# Redesigning a minibinder against a CarD-like protein

The starting design is an 86-residue minibinder that sits on its target, a CarD-like/TRCF RNAP-interacting domain-containing protein from Bacillota, using mainly a strand and a helix. All structures and outcomes here are computed predictions, not measurements.

Target sequence: MYQVGELVVYGMHGVCRVVSEEERLVDKKRLNYLALEPLSNGNSRFLVPTQNAAAMAKLQPILSKEELEAMITSENVKTGEWIREENQRKQTYRELIGSGDRKKIMRMVHTLYRHKADQSASGRKIHLCDENFLHDAEKLLIGEISIVLHLEPGQARDYIHKKLKEDA

Starting binder: SEIERLIEEALALVRFAKSELKKKKGKISGREVARLLKKILKRMPVLTDGIKVEVEIDPNNPEQLMQTAEFFEAILRDFLEELRKQ

Computed backbone of the complex, before any changes:
Amino acid sequence: MYQVGELVVYGMHGVCRVVSEEERLVDKKRLNYLALEPLSNGNSRFLVPTQNAAAMAKLQPILSKEELEAMITSENVKTGEWIREENQRKQTYRELIGSGDRKKIMRMVHTLYRHKADQSASGRKIHLCDENFLHDAEKLLIGEISIVLHLEPGQARDYIHKKLKEDA
Amino acid sequence: SEIERLIEEALALVRFAKSELKKKKGKISGREVARLLKKILKRMPVLTDGIKVEVEIDPNNPEQLMQTAEFFEAILRDFLEELRKQ
């Protein structure tokens, strides 16, 4: 149900623009594709077959400003618990980043900020894998928040820090 | 599964390509990286349940090659995670 020109969220690729709807001949059948261009990478496009319900279900609408603000200020984003077992934590965070569930990703980011602060207070650094997860999750949120709130990426990062790091 | 194994192999190749692009004295050239990425691109619909990817692969543009490799890695990782949930 997406129109050309519309912005969508496509899993870990973040915000994409619907650039066209295209027909291709595959095995003598005419199949329709929705062409998506990630805003982060204008050199590439996804062609998602519109007849593939599982693939289409992975597309999610961009948040409204009201949805974003309600979500990021919700007490639910502060309820995350640190997962101590490294392999379980890695698996969980990979799933969250790929899910497109913005509330859970925000909770993950808050949890990682808190853990990083706790480790720093004891003179320790967090594991490299956790830094990478934090970076990847921040990047997704920056991309969407920049669009939704009309902010430059640095301003979006400051907004995220204020809401999930400082106001925690 | 066989598709899971093929995705893991493709990921290993993408990660190798990324590592070589970051090195000042890599063991393979930009042309060889481009060839690797084109090979993975051809397999993409089989690995990703029919999603097609369109991208230019320029052997003379290391920055574009890195961006493309990162893009492929993200796609393949996403599908590997999907398969592991079944």

The binder's strand pairs with a target strand, Lys52 and Glu54 making backbone hydrogen bonds to target Leu47 and Arg45. Along the binder's third helix, Phe71 and Ile75 rest on target Phe46, while Asp78 forms a salt bridge with target Lys58. Substitutions are always in the binder, and each is made on the running best.

## Design 1

Problem: What does Glu81→Tyr do near the end of the third helix?

Solution: Predicted affinity is about the same. Glu81 lies against target Arg94, close to the like-charged Glu95. Tyrosine instead packs on target Gln91 and Glu95 and hydrogen-bonds to the latter, while binder Lys85 loses its contact with Glu95. The gains and losses may cancel, and the starting design remains the running best.

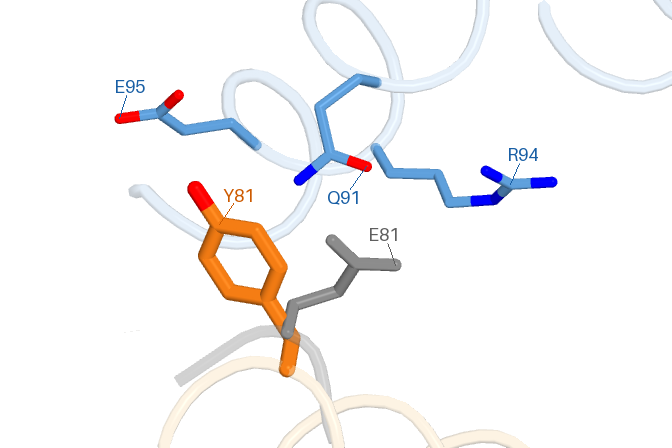
Glu81→Tyr beside Gln91, Arg94 and Glu95, with the old side chain gray, the new one orange and target residues blue. Here and below, any dashes link polar atoms that lie close in one sampled model; the text follows the consensus of the predictions, so the two can differ.

## Design 2

Problem: How does Phe71→Thr, in the same helix, affect the complex?

Solution: It is predicted to stabilize the complex and becomes the running best. Phenylalanine covers target Pro38, Ser44 and Phe46, whereas threonine keeps only Phe46. Binder Val53 now packs on Phe46 too, and binder Gln64 hydrogen-bonds to target Asn43, although contacts at the helix's far end are lost. The smaller side chain may let the binder settle more comfortably.

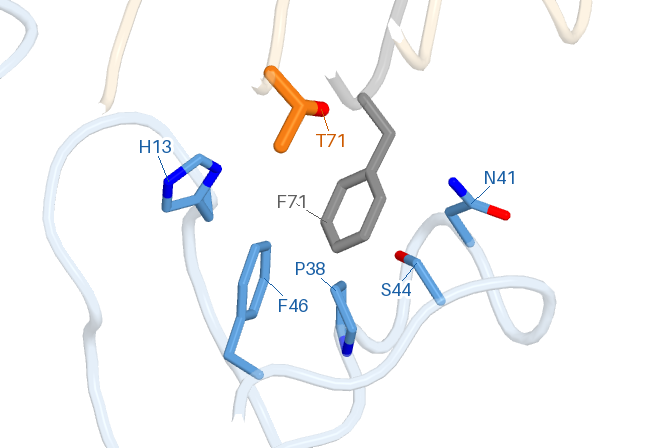
Phe71→Thr with target His13, Pro38, Asn41, Ser44 and Phe46.

## Design 3

Problem: What follows from Ile51→Gln, in the loop before the strand?

Solution: Predicted affinity falls sharply, and the variant is set aside. Ile51 only brushes target Tyr10, Leu47, Pro49 and Ala55, yet with glutamine the binder cannot be placed reliably. These largely nonpolar surroundings may disfavor a polar side chain.

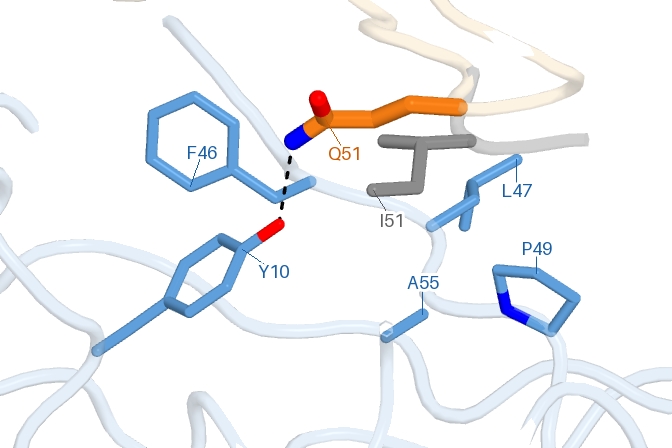
Ile51→Gln with target Tyr10, Phe46, Leu47, Pro49 and Ala55.

## Design 4

Problem: How does Glu81→Tyr fare with Thr71 in place?

Solution: Predicted binding is essentially unchanged. Glu81 now hardly reaches target Glu95, while tyrosine packs against it and forms a hydrogen bond. Added contact at this edge seems to count for little, so Glu81 stays.

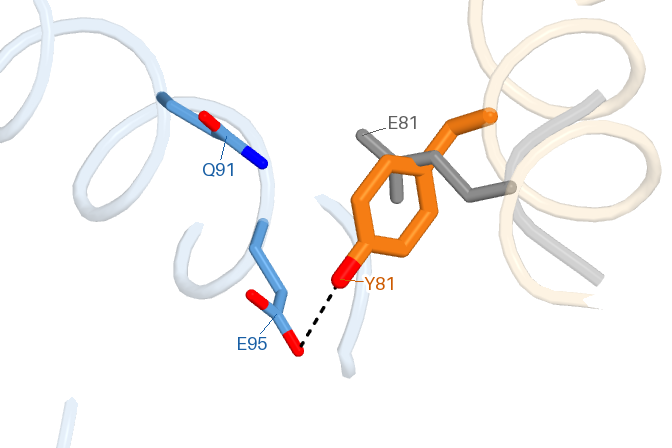
Glu81→Tyr with target Gln91 and Glu95.

## Design 5

Problem: What happens when Ile51→Glu in the loop is paired with Thr71→Glu in the helix?

Solution: The design is predicted to bind worse and is dropped. Glu51 hydrogen-bonds to target Tyr10 and His13, and Glu71 to target Asn41 and Ser44. However, position 71 no longer packs on target Phe46, and binder Asp49 loses its hydrogen bonding to target Asn52. Burying charges may cost more than the new bonds repay, though neither substitution can be blamed alone.

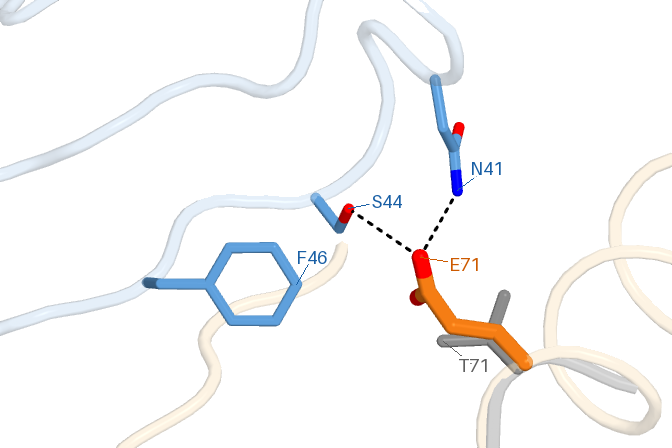
Thr71→Glu with target Asn41, Ser44 and Phe46, the old binder laid onto the new pose.

## Design 6

Problem: What is the effect of Gln64→Tyr, early in the third helix?

Solution: It is predicted to destabilize the complex, so Gln64 stays. Glutamine hydrogen-bonds to target Asn43, whereas tyrosine merely rests against it. This polar target loop may be better matched by an amide than by a bulky ring.

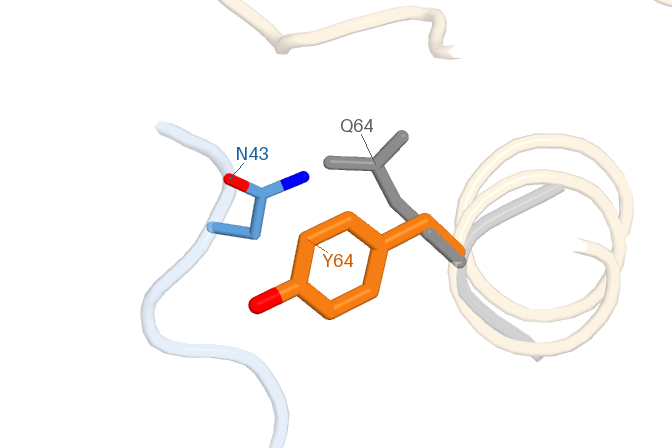
Gln64→Tyr with target Asn43, the old binder laid onto the new pose.

## Design 7

Problem: What do Gly50→Leu and Glu56→Gln, on either side of the strand, do together?

Solution: The pair is predicted to bind far worse and is discarded. Gly50 ordinarily skims target Tyr33, Leu47 and Pro49, and Glu56 has a backbone hydrogen bond with target Asn43. The variant has no dependable placement. Glycine may allow a turn that leucine resists, but the two effects cannot be separated.

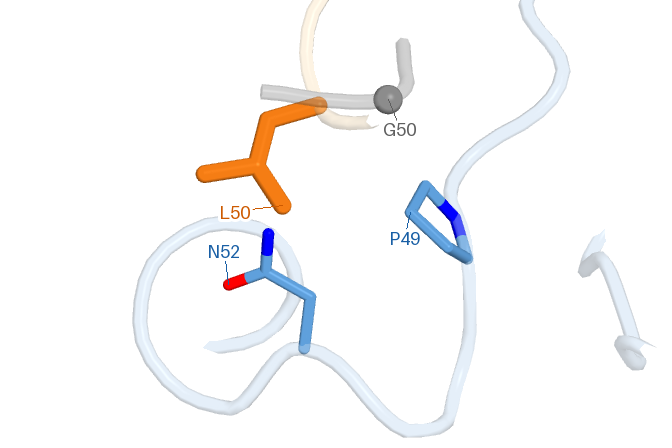
Gly50→Leu with target Pro49 and Asn52, the variant laid onto the earlier design's pose.

## Design 8

Problem: How does the strand respond to Val53→Ala?

Solution: Predicted affinity drops steeply, and Val53 is retained. Valine packs on target Phe46, while with alanine no convincing bound arrangement emerges. Valine's branched side chain favors strand geometry and covers more nonpolar surface, and either property could matter.

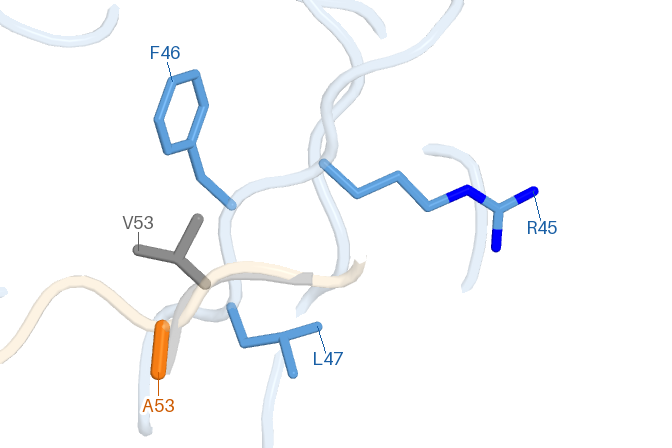
Val53→Ala with target Arg45, Phe46 and Leu47.

## Design 9

Problem: What comes of Glu82→Gln, late in the third helix?

Solution: The complex is predicted to be about as stable as before. Both side chains only graze target Lys58, which suggests that the negative charge contributes little here. The running best keeps Glu82.

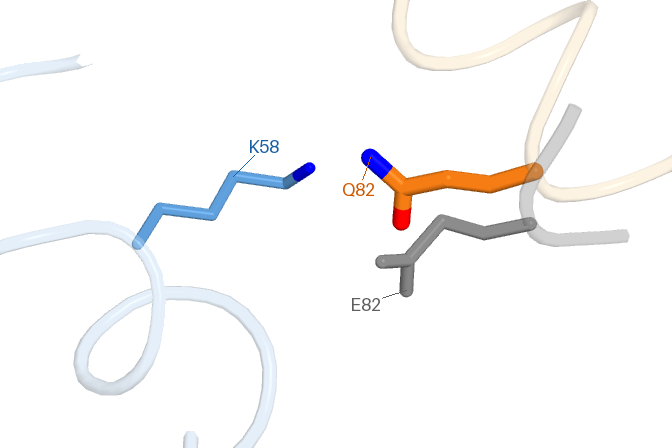
Glu82→Gln with target Lys58.

## Design 10

Problem: What is the result of combining Ile75→Thr and Asp78→Met in the third helix?

Solution: The design is predicted to bind far better and becomes the running best. Where Ile75 packs on target His13 and Phe46, threonine hydrogen-bonds to His13. Met78 gives up the salt bridge with target Lys58 and lies across target Tyr10, Gly11 and Met12.

Elsewhere, binder Ile51 packs on target Val48, and binder Thr68 and Thr71 hydrogen-bond to target Asn43 and Asn41, respectively. A hydroxyl beside histidine and a flexible nonpolar chain over that patch plausibly improve the fit, but the credit belongs to the pair.

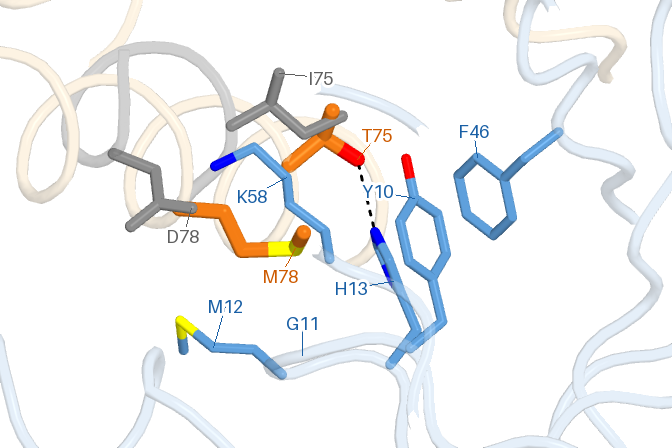
Ile75→Thr and Asp78→Met with target Tyr10, Gly11, Met12, His13, Phe46 and Lys58.

## Design 11

Problem: What does Glu54→Asp do in the strand?

Solution: Predicted affinity falls, so Glu54 stays. Glutamate forms salt bridges with target Arg24 and Arg45. Aspartate keeps the Arg24 bridge, the backbone pairing and the packing on target Leu47, but loses the Arg45 bridge, probably because it is shorter. Binder Val55 and Gln64 also stop packing on target Asn43.

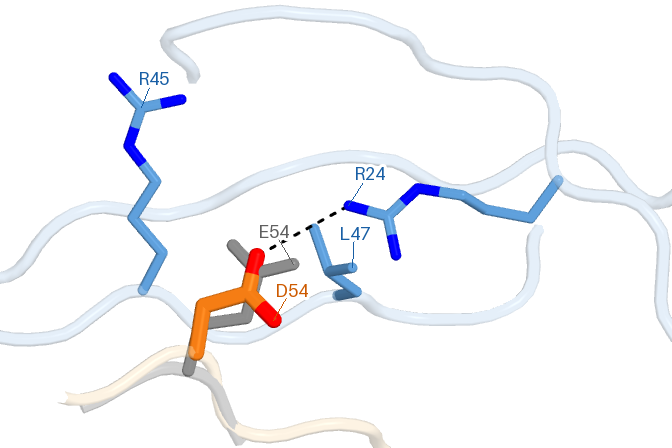
Glu54→Asp with target Arg24, Arg45 and Leu47.

## Design 12

Problem: How does Gln67→Lys, in the third helix, affect binding?

Solution: Predicted affinity holds roughly level, and Gln67 is kept. Glutamine lightly touches target Asn41 and Asn43, and lysine only Asn43, with no salt bridge. Binder Val55 and Gln64 again lose their packing on Asn43, so that loss alone probably does not explain Design 11.

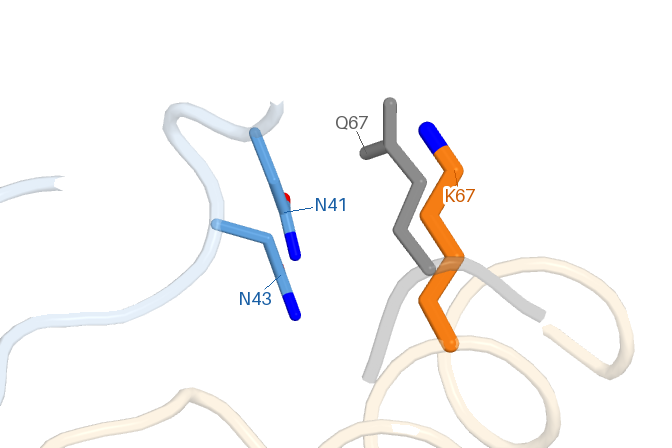
Gln67→Lys with target Asn41 and Asn43.

## Design 13

Problem: What happens when Thr71→Phe restores the original helix residue?

Solution: The reversal is predicted to destabilize the complex, and Thr71 stays. The ring spreads over target His13, Pro38, Ser44 and Phe46 but cannot make threonine's hydrogen bond to Asn41. Binder Ile51 shifts from target Val48 to Phe46, and binder Asp49 loses its backbone bond to target Asn52. As in Design 2, bulk here seems to disturb how the binder sits.

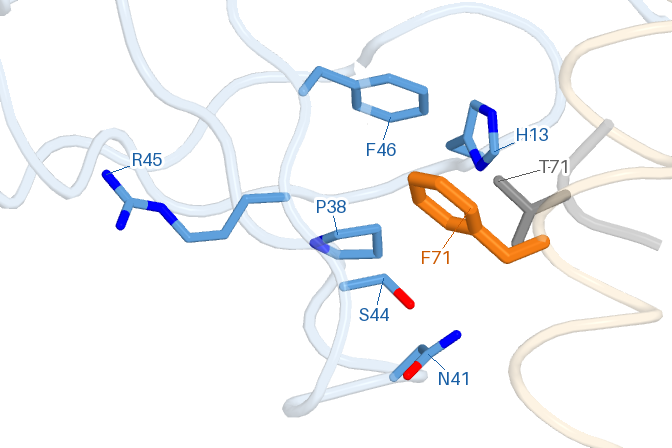
Thr71→Phe with target His13, Pro38, Asn41, Ser44, Arg45 and Phe46.

## Design 14

Problem: What does Ala74→Arg bring to the middle of the third helix?

Solution: No clear change in affinity is predicted. Alanine sits just within reach of target Met12 and His13. Arginine packs on Met12 but brings its positive charge near target Lys139, which may offset the added contact. Ala74 remains.

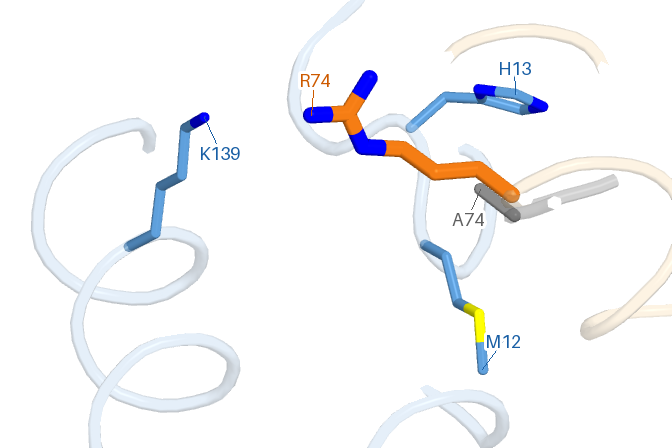
Ala74→Arg with target Met12, His13 and Lys139.

## Design 15

Problem: How does Lys52→Ile, in the strand, fare?

Solution: Predicted affinity rises, making this the running best. Both residues pack on target Tyr33 and Leu47 and pair with the Leu47 backbone, so the contacts alone do not explain the gain. Isoleucine may suit these nonpolar neighbors and the strand's shape better, and it removes a positive charge from the vicinity of target Arg24.

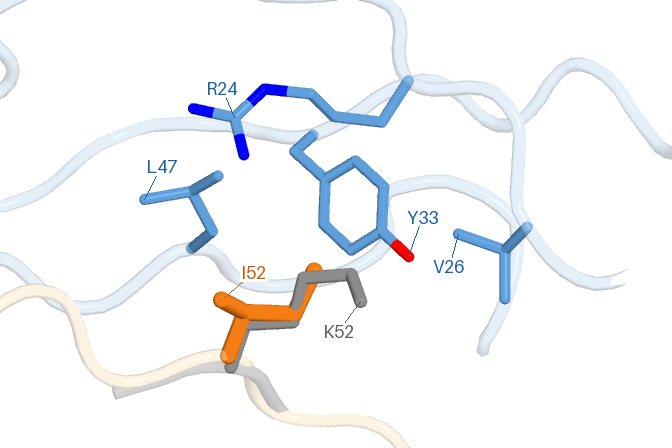
Lys52→Ile with target Arg24, Val26, Tyr33 and Leu47.

## Design 16

Problem: What follows from Val53→Tyr in the strand together with Arg77→Lys in the helix?

Solution: The pair is predicted to destabilize the complex greatly and is not kept. Tyr53 still packs on target Phe46, but binder Ile51 loses contact with target Val48. Lys77 stays against target Met12 without arginine's salt bridge to Asp136. Crowding by the ring, the missing bridge or both could be responsible.

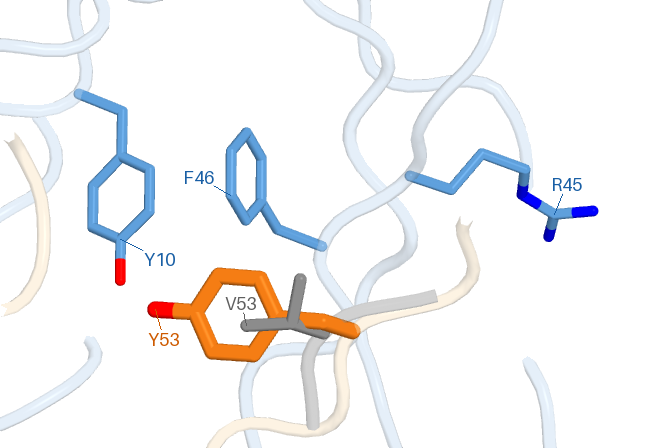
Val53→Tyr with target Tyr10, Arg45 and Phe46.

## Design 17

Problem: What is the effect of Phe79→Met in the third helix?

Solution: The design is predicted to bind about equally well. Phenylalanine packs on target Lys58, while methionine makes no consistent target contact, and binder Glu81 ends up near the like-charged target Glu95. The Lys58 contact appears dispensable, though the running best keeps Phe79.

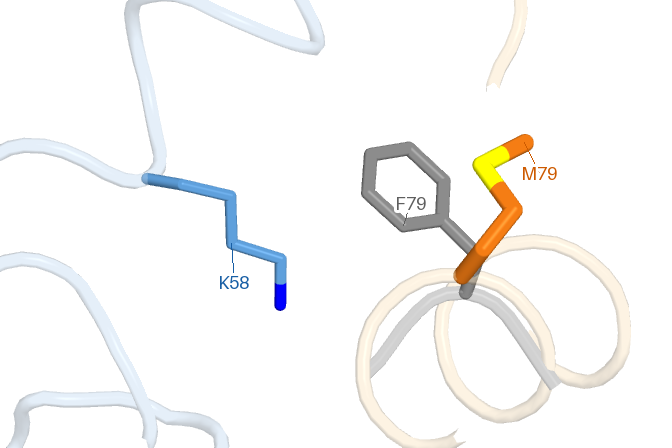
Phe79→Met with target Lys58.

## Design 18

Problem: What does Glu56→Ile do in the loop after the strand?

Solution: Predicted affinity barely moves, and Glu56 stays. Either residue makes only glancing contact with target Asn43, and new packing of binder Ala74 on target Met12 brings no evident benefit. This tolerance hints that Gly50→Leu caused the loss in Design 7, although the substitution at 56 was different there.

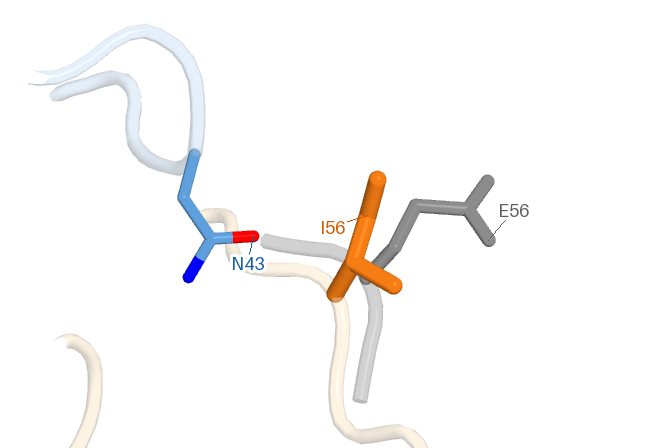
Glu56→Ile with target Asn43.

## What this target wants from a binder

The best design overall is Design 15, which carries Lys52→Ile, Phe71→Thr, Ile75→Thr and Asp78→Met. It has a confidently modelled interface and is predicted to bind far better than the starting design.

Final binder: SEIERLIEEALALVRFAKSELKKKKGKISGREVARLLKKILKRMPVLTDGIIVEVEIDPNNPEQLMQTAETFEATLRMFLEELRKQ

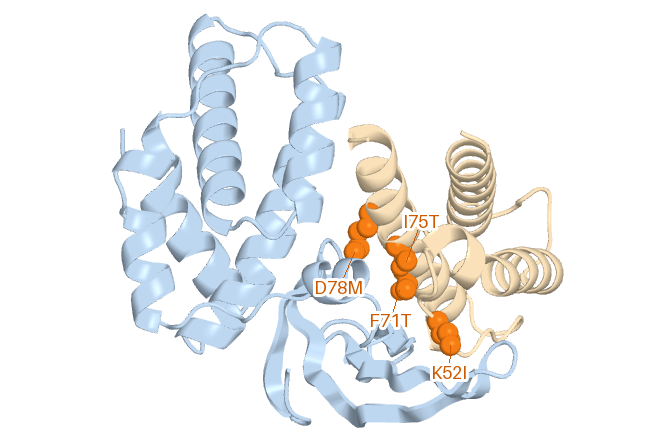
The final complex, with the target pale blue, the binder pale orange and side chains that differ from the start as orange spheres.

The predictions favor a binder strand paired with target Arg45 to Leu47, with branched nonpolar side chains in and just before it: Ile51 against target Val48, Ile52 against Tyr33 and Leu47, and Val53 against Phe46. At binder position 54 they prefer glutamate, which can reach toward target Arg24 and Arg45, over aspartate.

On the helix, they favor small hydroxyl-bearing side chains, with Thr71 beside target Asn41 and Phe46 and Thr75 beside His13. The latter is supported only together with Met78, which covers target Tyr10 to Met12. Binder Gln64 near target Asn43 is worth keeping, and so, more tentatively, are Gly50 and the salt bridge from Arg77 to target Asp136.

They disfavor aromatic rings at binder positions 64 and 71, glutamine at 51 and alanine at 53. Glutamates at 51 and 71 and tyrosine at 53 are also suspect, though seen only in combinations. The single substitutions tried at 56, 67, 74, 79, 81 and 82 change predicted affinity little, even where they add contact.